Engineer: A tryptophan sits among the aromatic side chains of a helix at this site. The target is a gamma-glutamylcyclotransferase AIG2-like domain-containing protein from unclassified Candidatus Hadarchaeia, and the binder is a 93-residue minibinder.

Target sequence, possibly a single domain: MKGRVLFAYEEDIKGVGSGWQFYHIFKKPPHKHEGHVILGRDALKLKGDDGLEANIPYGKIKGLYLGFDEIFKRRMSIFRPLRIRYQTDGGKDTVYLFVGFHRAMYLFSLRAWPIPKTKNGIWLDALKRKV

Starting binder: SEEELDEAIKRLAKYLGKHPEALKKMAKAQDKAYDKLEAAQKKRLAGKKDKDPDDFIREEIEDFYDNMLREGIKLNKDDPEAVKIVKKIRKLM

Here is the predicted structure of the unmutated complex.
């Protein structure tokens, strides 16, 4: 299972300026990377177009949550991020995903038909079966 | 145009970054609009088996932006520059 994805690490979201949250409510959610997410046999894979890659073994995933939190707040997006917390050799990482939400997703240019919608729920269910 | 709208939204973002009272008022307007969005969605999805909290229709999303911008103008009535920027965004939509 493979999809387009916007994603950002917790540190990237913390860097969003206060006024710039209102830019993102009209546009794409705040994100650092755009690329692909792949539900592999043994791991979830993130591949940014910028060359950033993450290989997340299912056994290293410590939390899955579809919703807003203290870092990714309700005022940053109409749609809920898929939050993944996982263990690495360097500690713990937190990443926020919007699967299927890409280039046609300026919410004011609702010229796109049908209405933009994430696949985050589908991917949450799939990940729960693997974790 | 889409470029003019993008420029106006960036101008709002920059203005709000420099003006904490306007930022607070716009955040309040957004929270109020989002509460209405959730309430409208909940009512439409009542009784349905498959409840996706991100399942919005065009009318609900359009109402969210209209409600947020109108409330933002109301709350910022004493800030002509904020009102000017928000009104421009409404015009370009």
């Amino acid at each position: 299972m493979k999809g387009r994805v916007l994603f950002a690490y917790e540190e990237d979201i913390k860097g969003v300026g206060s006024g710039w949250q209102f830019y993102h409510i009209f546009k794409k959610p705040p994100h650092k990377h755009e690329g692909h997410v792949i539900l592999g046999r043994d791991a979830l894979k993130l591949k940014g177009d910028d060359g950033l890659e993450a290989n997340i073994p299912y056994g290293k995933i410590k939390g899955l949550y579809l919703g807003f939190d203290e870092i990714f707040k309700r005022r940053m997006s109409i749609f809920r991020p898929l939050r993944i917390r996982y263990q690495t050799d360097g500690g713990k990482d937190t990443v926020y995903l919007f699967v299927g939400f890409h280039r046609a997703m300026y919410l004011f240019s609702l010229r796109a038909w049908p209405i933009p919608k994430t696949k985050n729920g589908i991917w949450l269910d799939a990940l729960k079966r693997k974790v | 145009s889409e470029e003019e709208l993008d420029e106006a939204i960036k101008r709002l973002a920059k203005y709000l970054g420099k003006h904490p009272e306007a930022l607070k008022k716009m955040a309040k307007a957004q929270d109020k609009a989002y509460d209405k969005l959730e309430a409208a969605q909940k009512k439409r999805l009542a009784g349905k088996k498959d409840k996706d909290p991100d399942d919005f229709i065009r009318e609900e999303i359009e109402d969210f932006y209209d409600n947020m911008l109108r409330e933002g103008i109301k709350l910022n009535k004493d800030d002509p520059e904020a009102v000017k920027i928000v009104k421009k965004i409404r015009k370009l939509m």

What kind of evidence do we have?

Analyst: Every structure and outcome here is computed, by predicting the complex and assessing its interface, and none is measured.

Engineer: What does A27→N do in the binder's helix 2?

Analyst: The alanine only grazes target F22 and R75. This replacement is predicted to strengthen binding, and the mutant becomes the current lead. Asparagine hydrogen-bonds to target Q21 and rests against R75, so a compact polar side chain probably suits this spot.

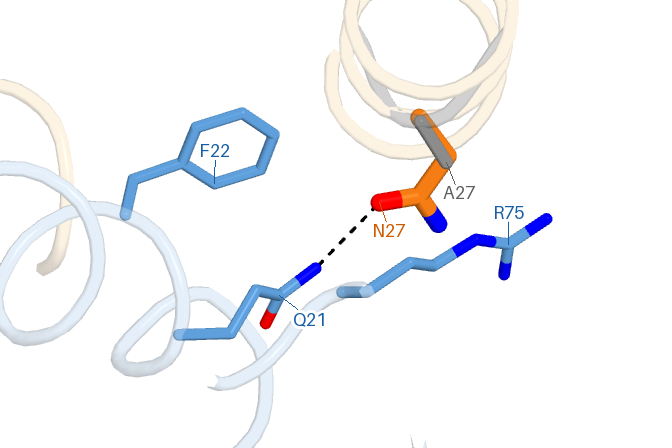
A27→N beside target Q21, F22 and R75, with the old side chain gray, the new one orange and target residues blue. Here and below, any dashes link polar atoms that lie close in one sampled model; only those that persist from model to model count as bonds in the text.

Engineer: And adding Q30→Y, a turn along that helix?

Analyst: The glutamine lies against target F22 and R75 and hydrogen-bonds to the R75 backbone. Tyrosine ranks better, so the current lead now carries N27 and Y30. The ring touches target F22, I25, R74 and R75, and the hydrogen bond moves to the R74 backbone. It likely helps by covering more surface while keeping a polar anchor.

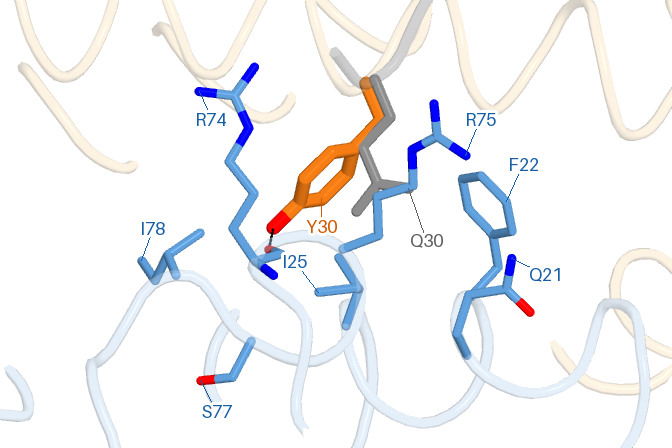
Q30→Y among target F22, I25, R74 and R75.

Engineer: What about D54→Y, in the loop before helix 3?

Analyst: The aspartate touches target F79, forms a salt bridge with R80, and hydrogen-bonds to T118 and the R80 backbone. The mutant comes out behind in the prediction, so D54 stays. Tyrosine lies against target L66 and G121 instead, which apparently cannot repay the lost polar network.

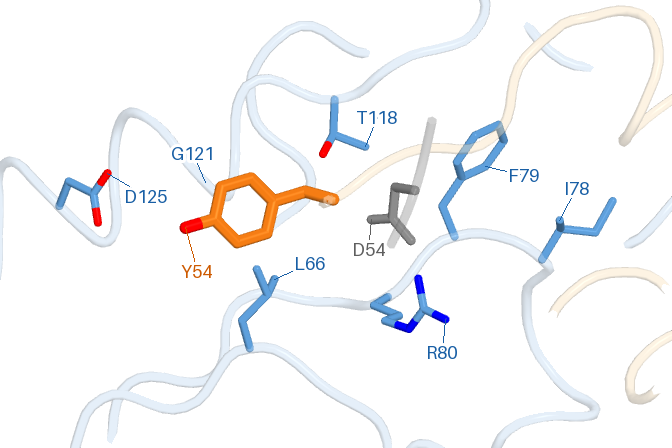
D54→Y with target L66, F79, R80, T118 and G121.

Engineer: How does N27→W compare with the current lead?

Analyst: The asparagine bonds to target Q21 and touches R75. Tryptophan ranks worse and is dropped. It contacts target Q21, F22, I25 and R75 without the hydrogen bond, while binder L23 and Y30 lose touch with F22. Its bulk may displace these neighbours.

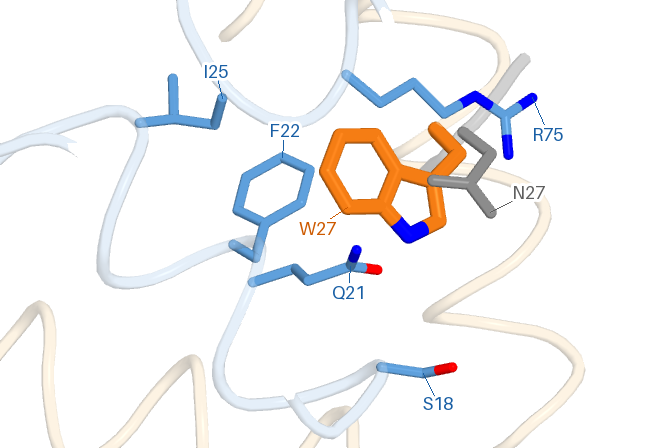
N27→W near target Q21, F22, I25 and R75.

Engineer: And going back with N27→A, now that Y30 is present?

Analyst: That removes the amide that reaches target Q21. The reversal is expected to reduce affinity, so N27 remains. Alanine still touches target R75 but has no bond to Q21, and binder D54 loses its salt bridge to target R80. Asparagine seems to contribute even alongside Y30.

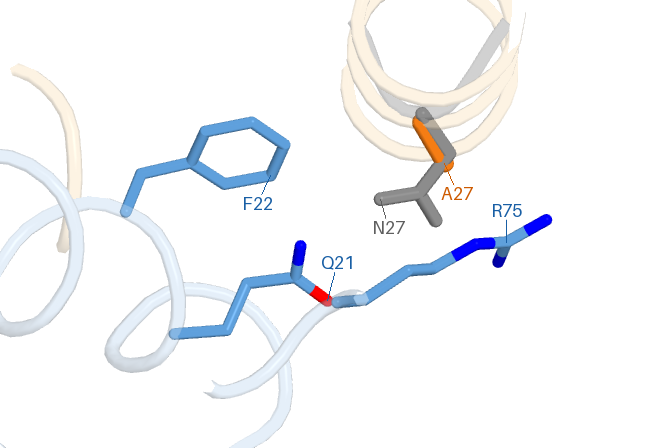
N27→A beside target Q21, F22 and R75.

Engineer: What happens with N27→R?

Analyst: Against asparagine, with its contacts to target Q21 and R75, arginine is predicted to weaken binding and is set aside. It keeps the Q21 hydrogen bond and touches target F22 and R75, but brings its positive charge close to that of R75. Repulsion is a plausible cost.

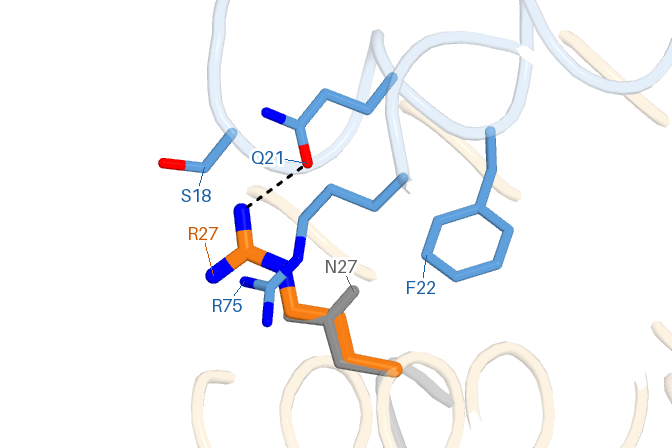
N27→R with target S18, Q21, F22 and R75.

Engineer: Over in helix 1, what does K14→R do?

Analyst: The lysine leans on target W20. The mutant ranks about the same, leaving the current lead unchanged. Arginine only brushes the tryptophan, which suggests that this particular contact contributes little.

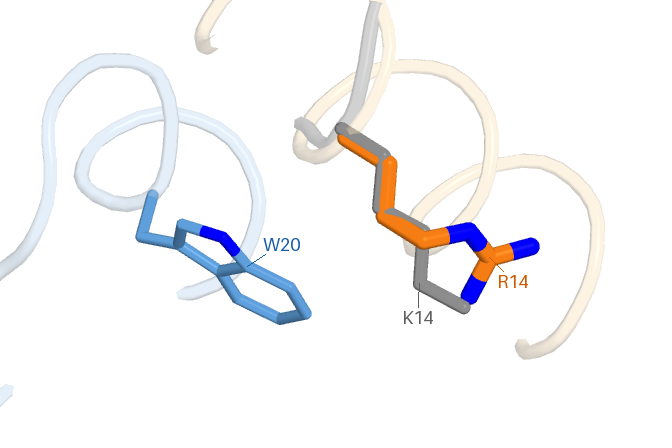
K14→R next to target W20.

Engineer: How does N27→Y fare?

Analyst: The comparison is again with asparagine, bonded to target Q21 and resting on R75. Tyrosine comes out far behind in the prediction and is dropped. It also bonds to Q21 and touches target F22 and R75, while binder M68 loses contact with F22. The ring may be too large here, though the contacts don't explain so steep a fall.

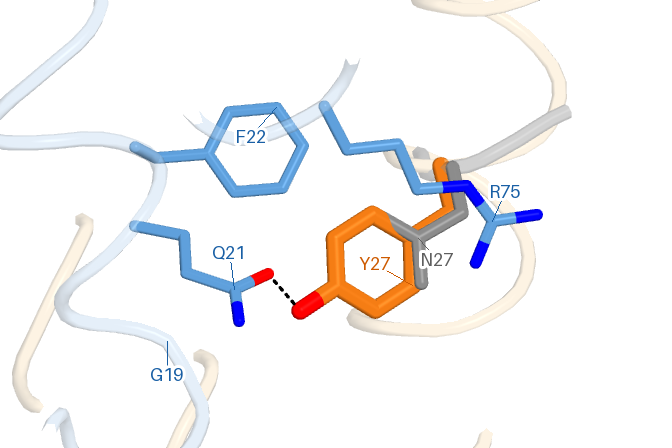
N27→Y near target G19, Q21, F22 and R75.

Engineer: What about Y65→D in helix 3?

Analyst: The tyrosine nestles among target I25, F26, L107 and F108 and hydrogen-bonds to the I25 backbone. Aspartate is expected to reduce affinity, so Y65 is kept. The short acid scarcely reaches F26, and binder L5 and I9 both let go of target F108. This greasy patch probably needs a large, uncharged partner.

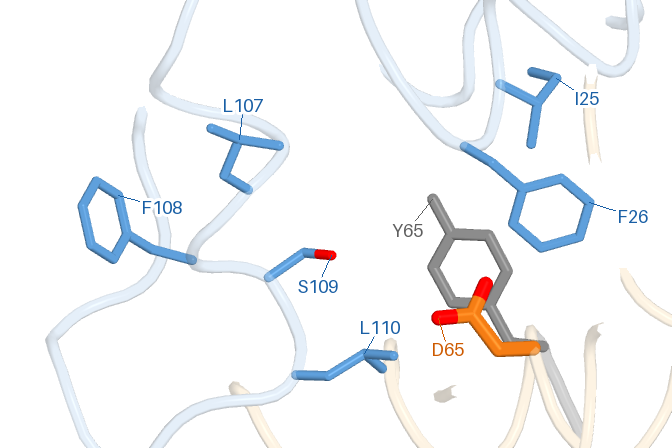
Y65→D facing target I25, F26, L107 and F108.

Engineer: And Y34→R in helix 2?

Analyst: This tyrosine contacts target F68, R74 and I78 and bonds to the I78 backbone. Predicted binding is essentially unchanged, and the current lead stands. Arginine preserves those contacts and adds a hydrogen bond to the target's S77 backbone, but sits near the positive R74 and R80. Gain and repulsion may cancel.

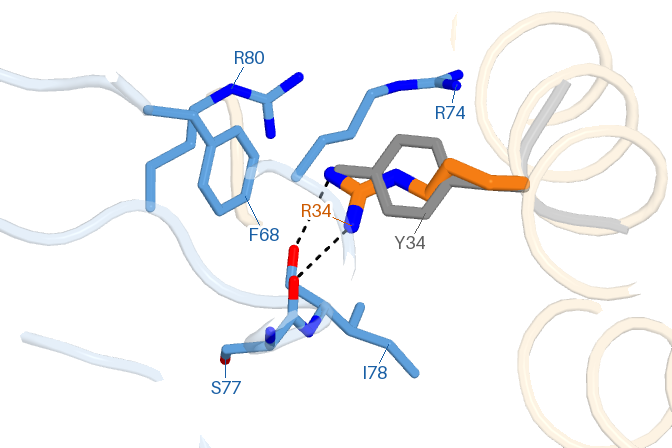
Y34→R among target F68, R74, S77, I78 and R80.

Engineer: What does L12→D do in helix 1?

Analyst: The leucine makes only glancing contact with target F22 and F26. The mutant ranks worse and is not carried forward. Aspartate now touches F22, binder L23 and Y30 lose that ring, and binder N27 loses its bond to target Q21. A charge beside the aromatic patch seems to unsettle the surrounding fit.

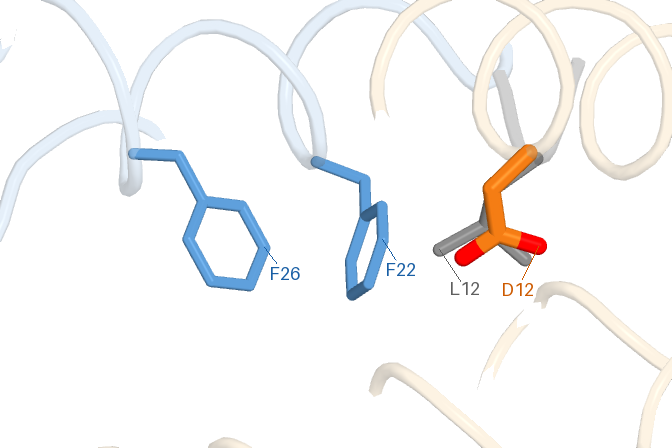
L12→D beside target F22 and F26.

Engineer: How about Y30→S?

Analyst: The tyrosine spans target F22, I25, R74 and R75 and bonds to the R74 backbone. Serine is predicted to weaken binding, so Y30 stays. Only the F22 contact survives at this position, suggesting that a hydroxyl is no substitute for the ring's reach.

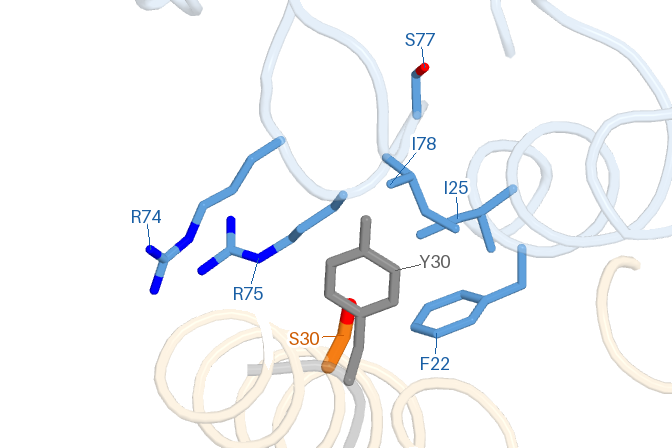
Y30→S with target F22, I25, R74 and R75.

Engineer: And next door, D31→T?

Analyst: The aspartate forms salt bridges with target R74 and R75, and its backbone hydrogen-bonds to R74. In the prediction, threonine comes out behind, and D31 is retained. Threonine hardly meets either arginine, and binder Y30 no longer lies against R74. Losing the negative charge is the likely cause.

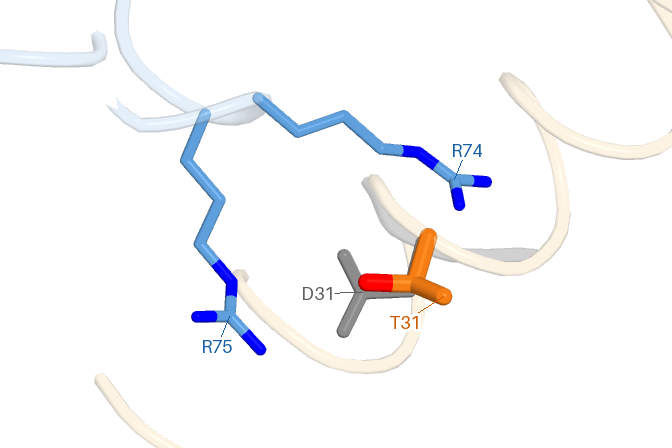
D31→T opposite target R74 and R75.

Engineer: What happens with M68→K in helix 3?

Analyst: The methionine sits against target F22 and F26. Lysine ranks far worse and is discarded. It still touches both rings, but binder I9 loses target F108 and binder Y30 loses F22. The two side chains are similar in length, so the penalty probably comes from burying a charge.

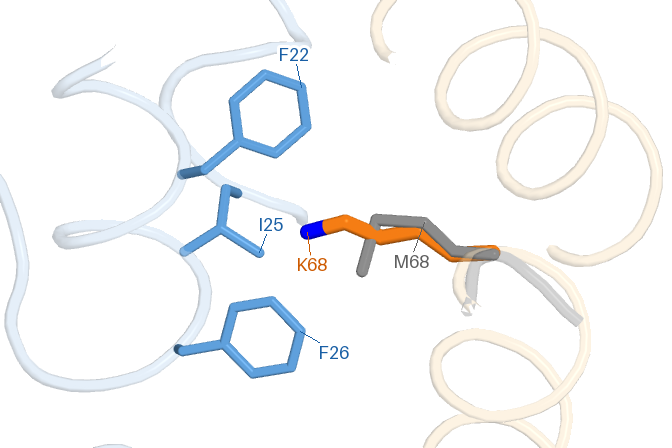
M68→K against target F22, I25 and F26.

Engineer: What does L5→V do in helix 1?

Analyst: The leucine touches target F108. Valine comes out about level in the prediction, so the current lead keeps L5. The F108 contact persists, and a smaller hydrophobic side chain appears sufficient.

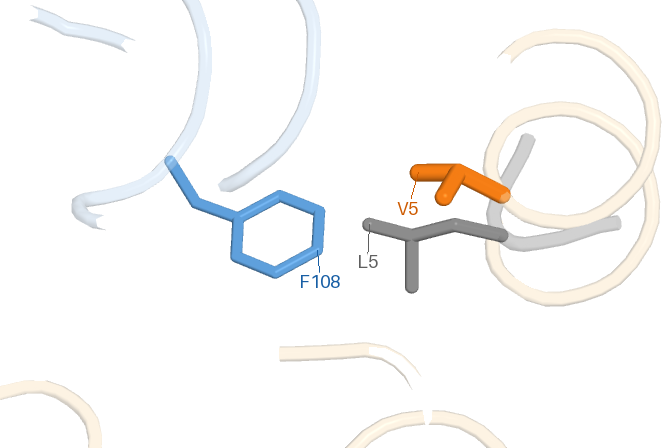
L5→V next to target F108.

Engineer: And R58→Q in helix 3?

Analyst: The arginine hydrogen-bonds to the backbone of target L110 and lies along I115. Expected affinity hardly moves, and the replacement is not adopted. Glutamine keeps the I115 contact without the hydrogen bond, which implies that the bond adds little.

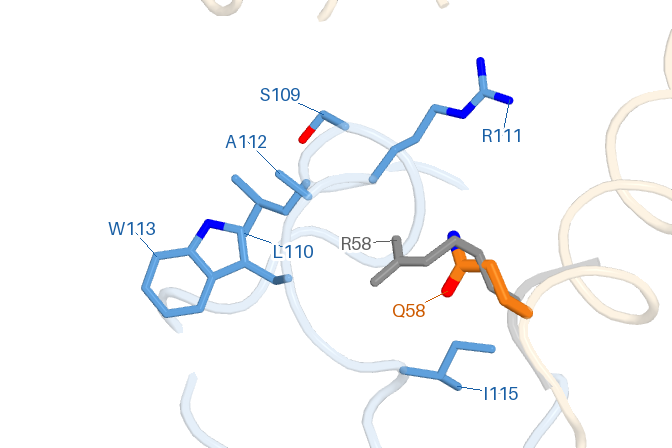
R58→Q near target L110, W113 and I115.

Engineer: Which design is best overall?

Analyst: The one carrying A27→N and Q30→Y. It ranks far better than the start, and its interface is predicted with confidence.

Its sequence: SEEELDEAIKRLAKYLGKHPEALKKMNKAYDKAYDKLEAAQKKRLAGKKDKDPDDFIREEIEDFYDNMLREGIKLNKDDPEAVKIVKKIRKLM

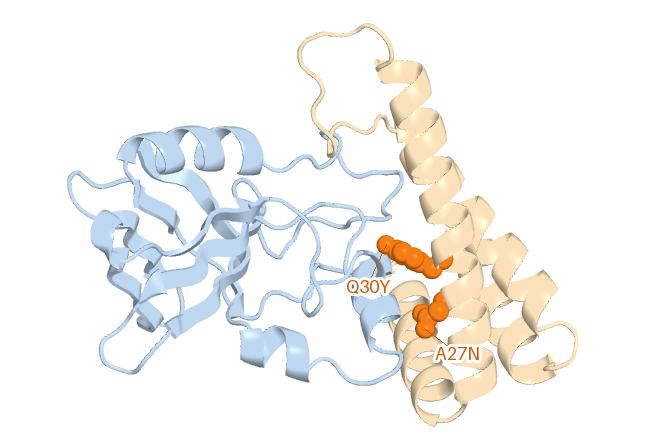
The whole final complex, with the target pale blue, the binder pale orange and the side chains from A27→N and Q30→Y as orange spheres.

Engineer: So what does this target want from a binder?

Analyst: The predictions favor uncharged cover over target F22, I25, F26 and F108. Binder M68 supplies part of it, along with tyrosines at 30 and 65 that also hydrogen-bond to the target's backbone. They favor acids facing the target's arginines, with binder D31 at R74 and R75 and binder D54 at R80. At binder position 27 they prefer a compact, neutral side chain that bonds to target Q21, and asparagine outranks both the smaller and the larger alternatives tried.

Binder positions 5, 14, 34 and 58 each tolerate the one replacement tried. What the predictions disfavor is charge near the aromatic patch at binder positions 12, 65 or 68, bulk at 27, a small side chain at 30, and losing the aspartate at 31 or 54.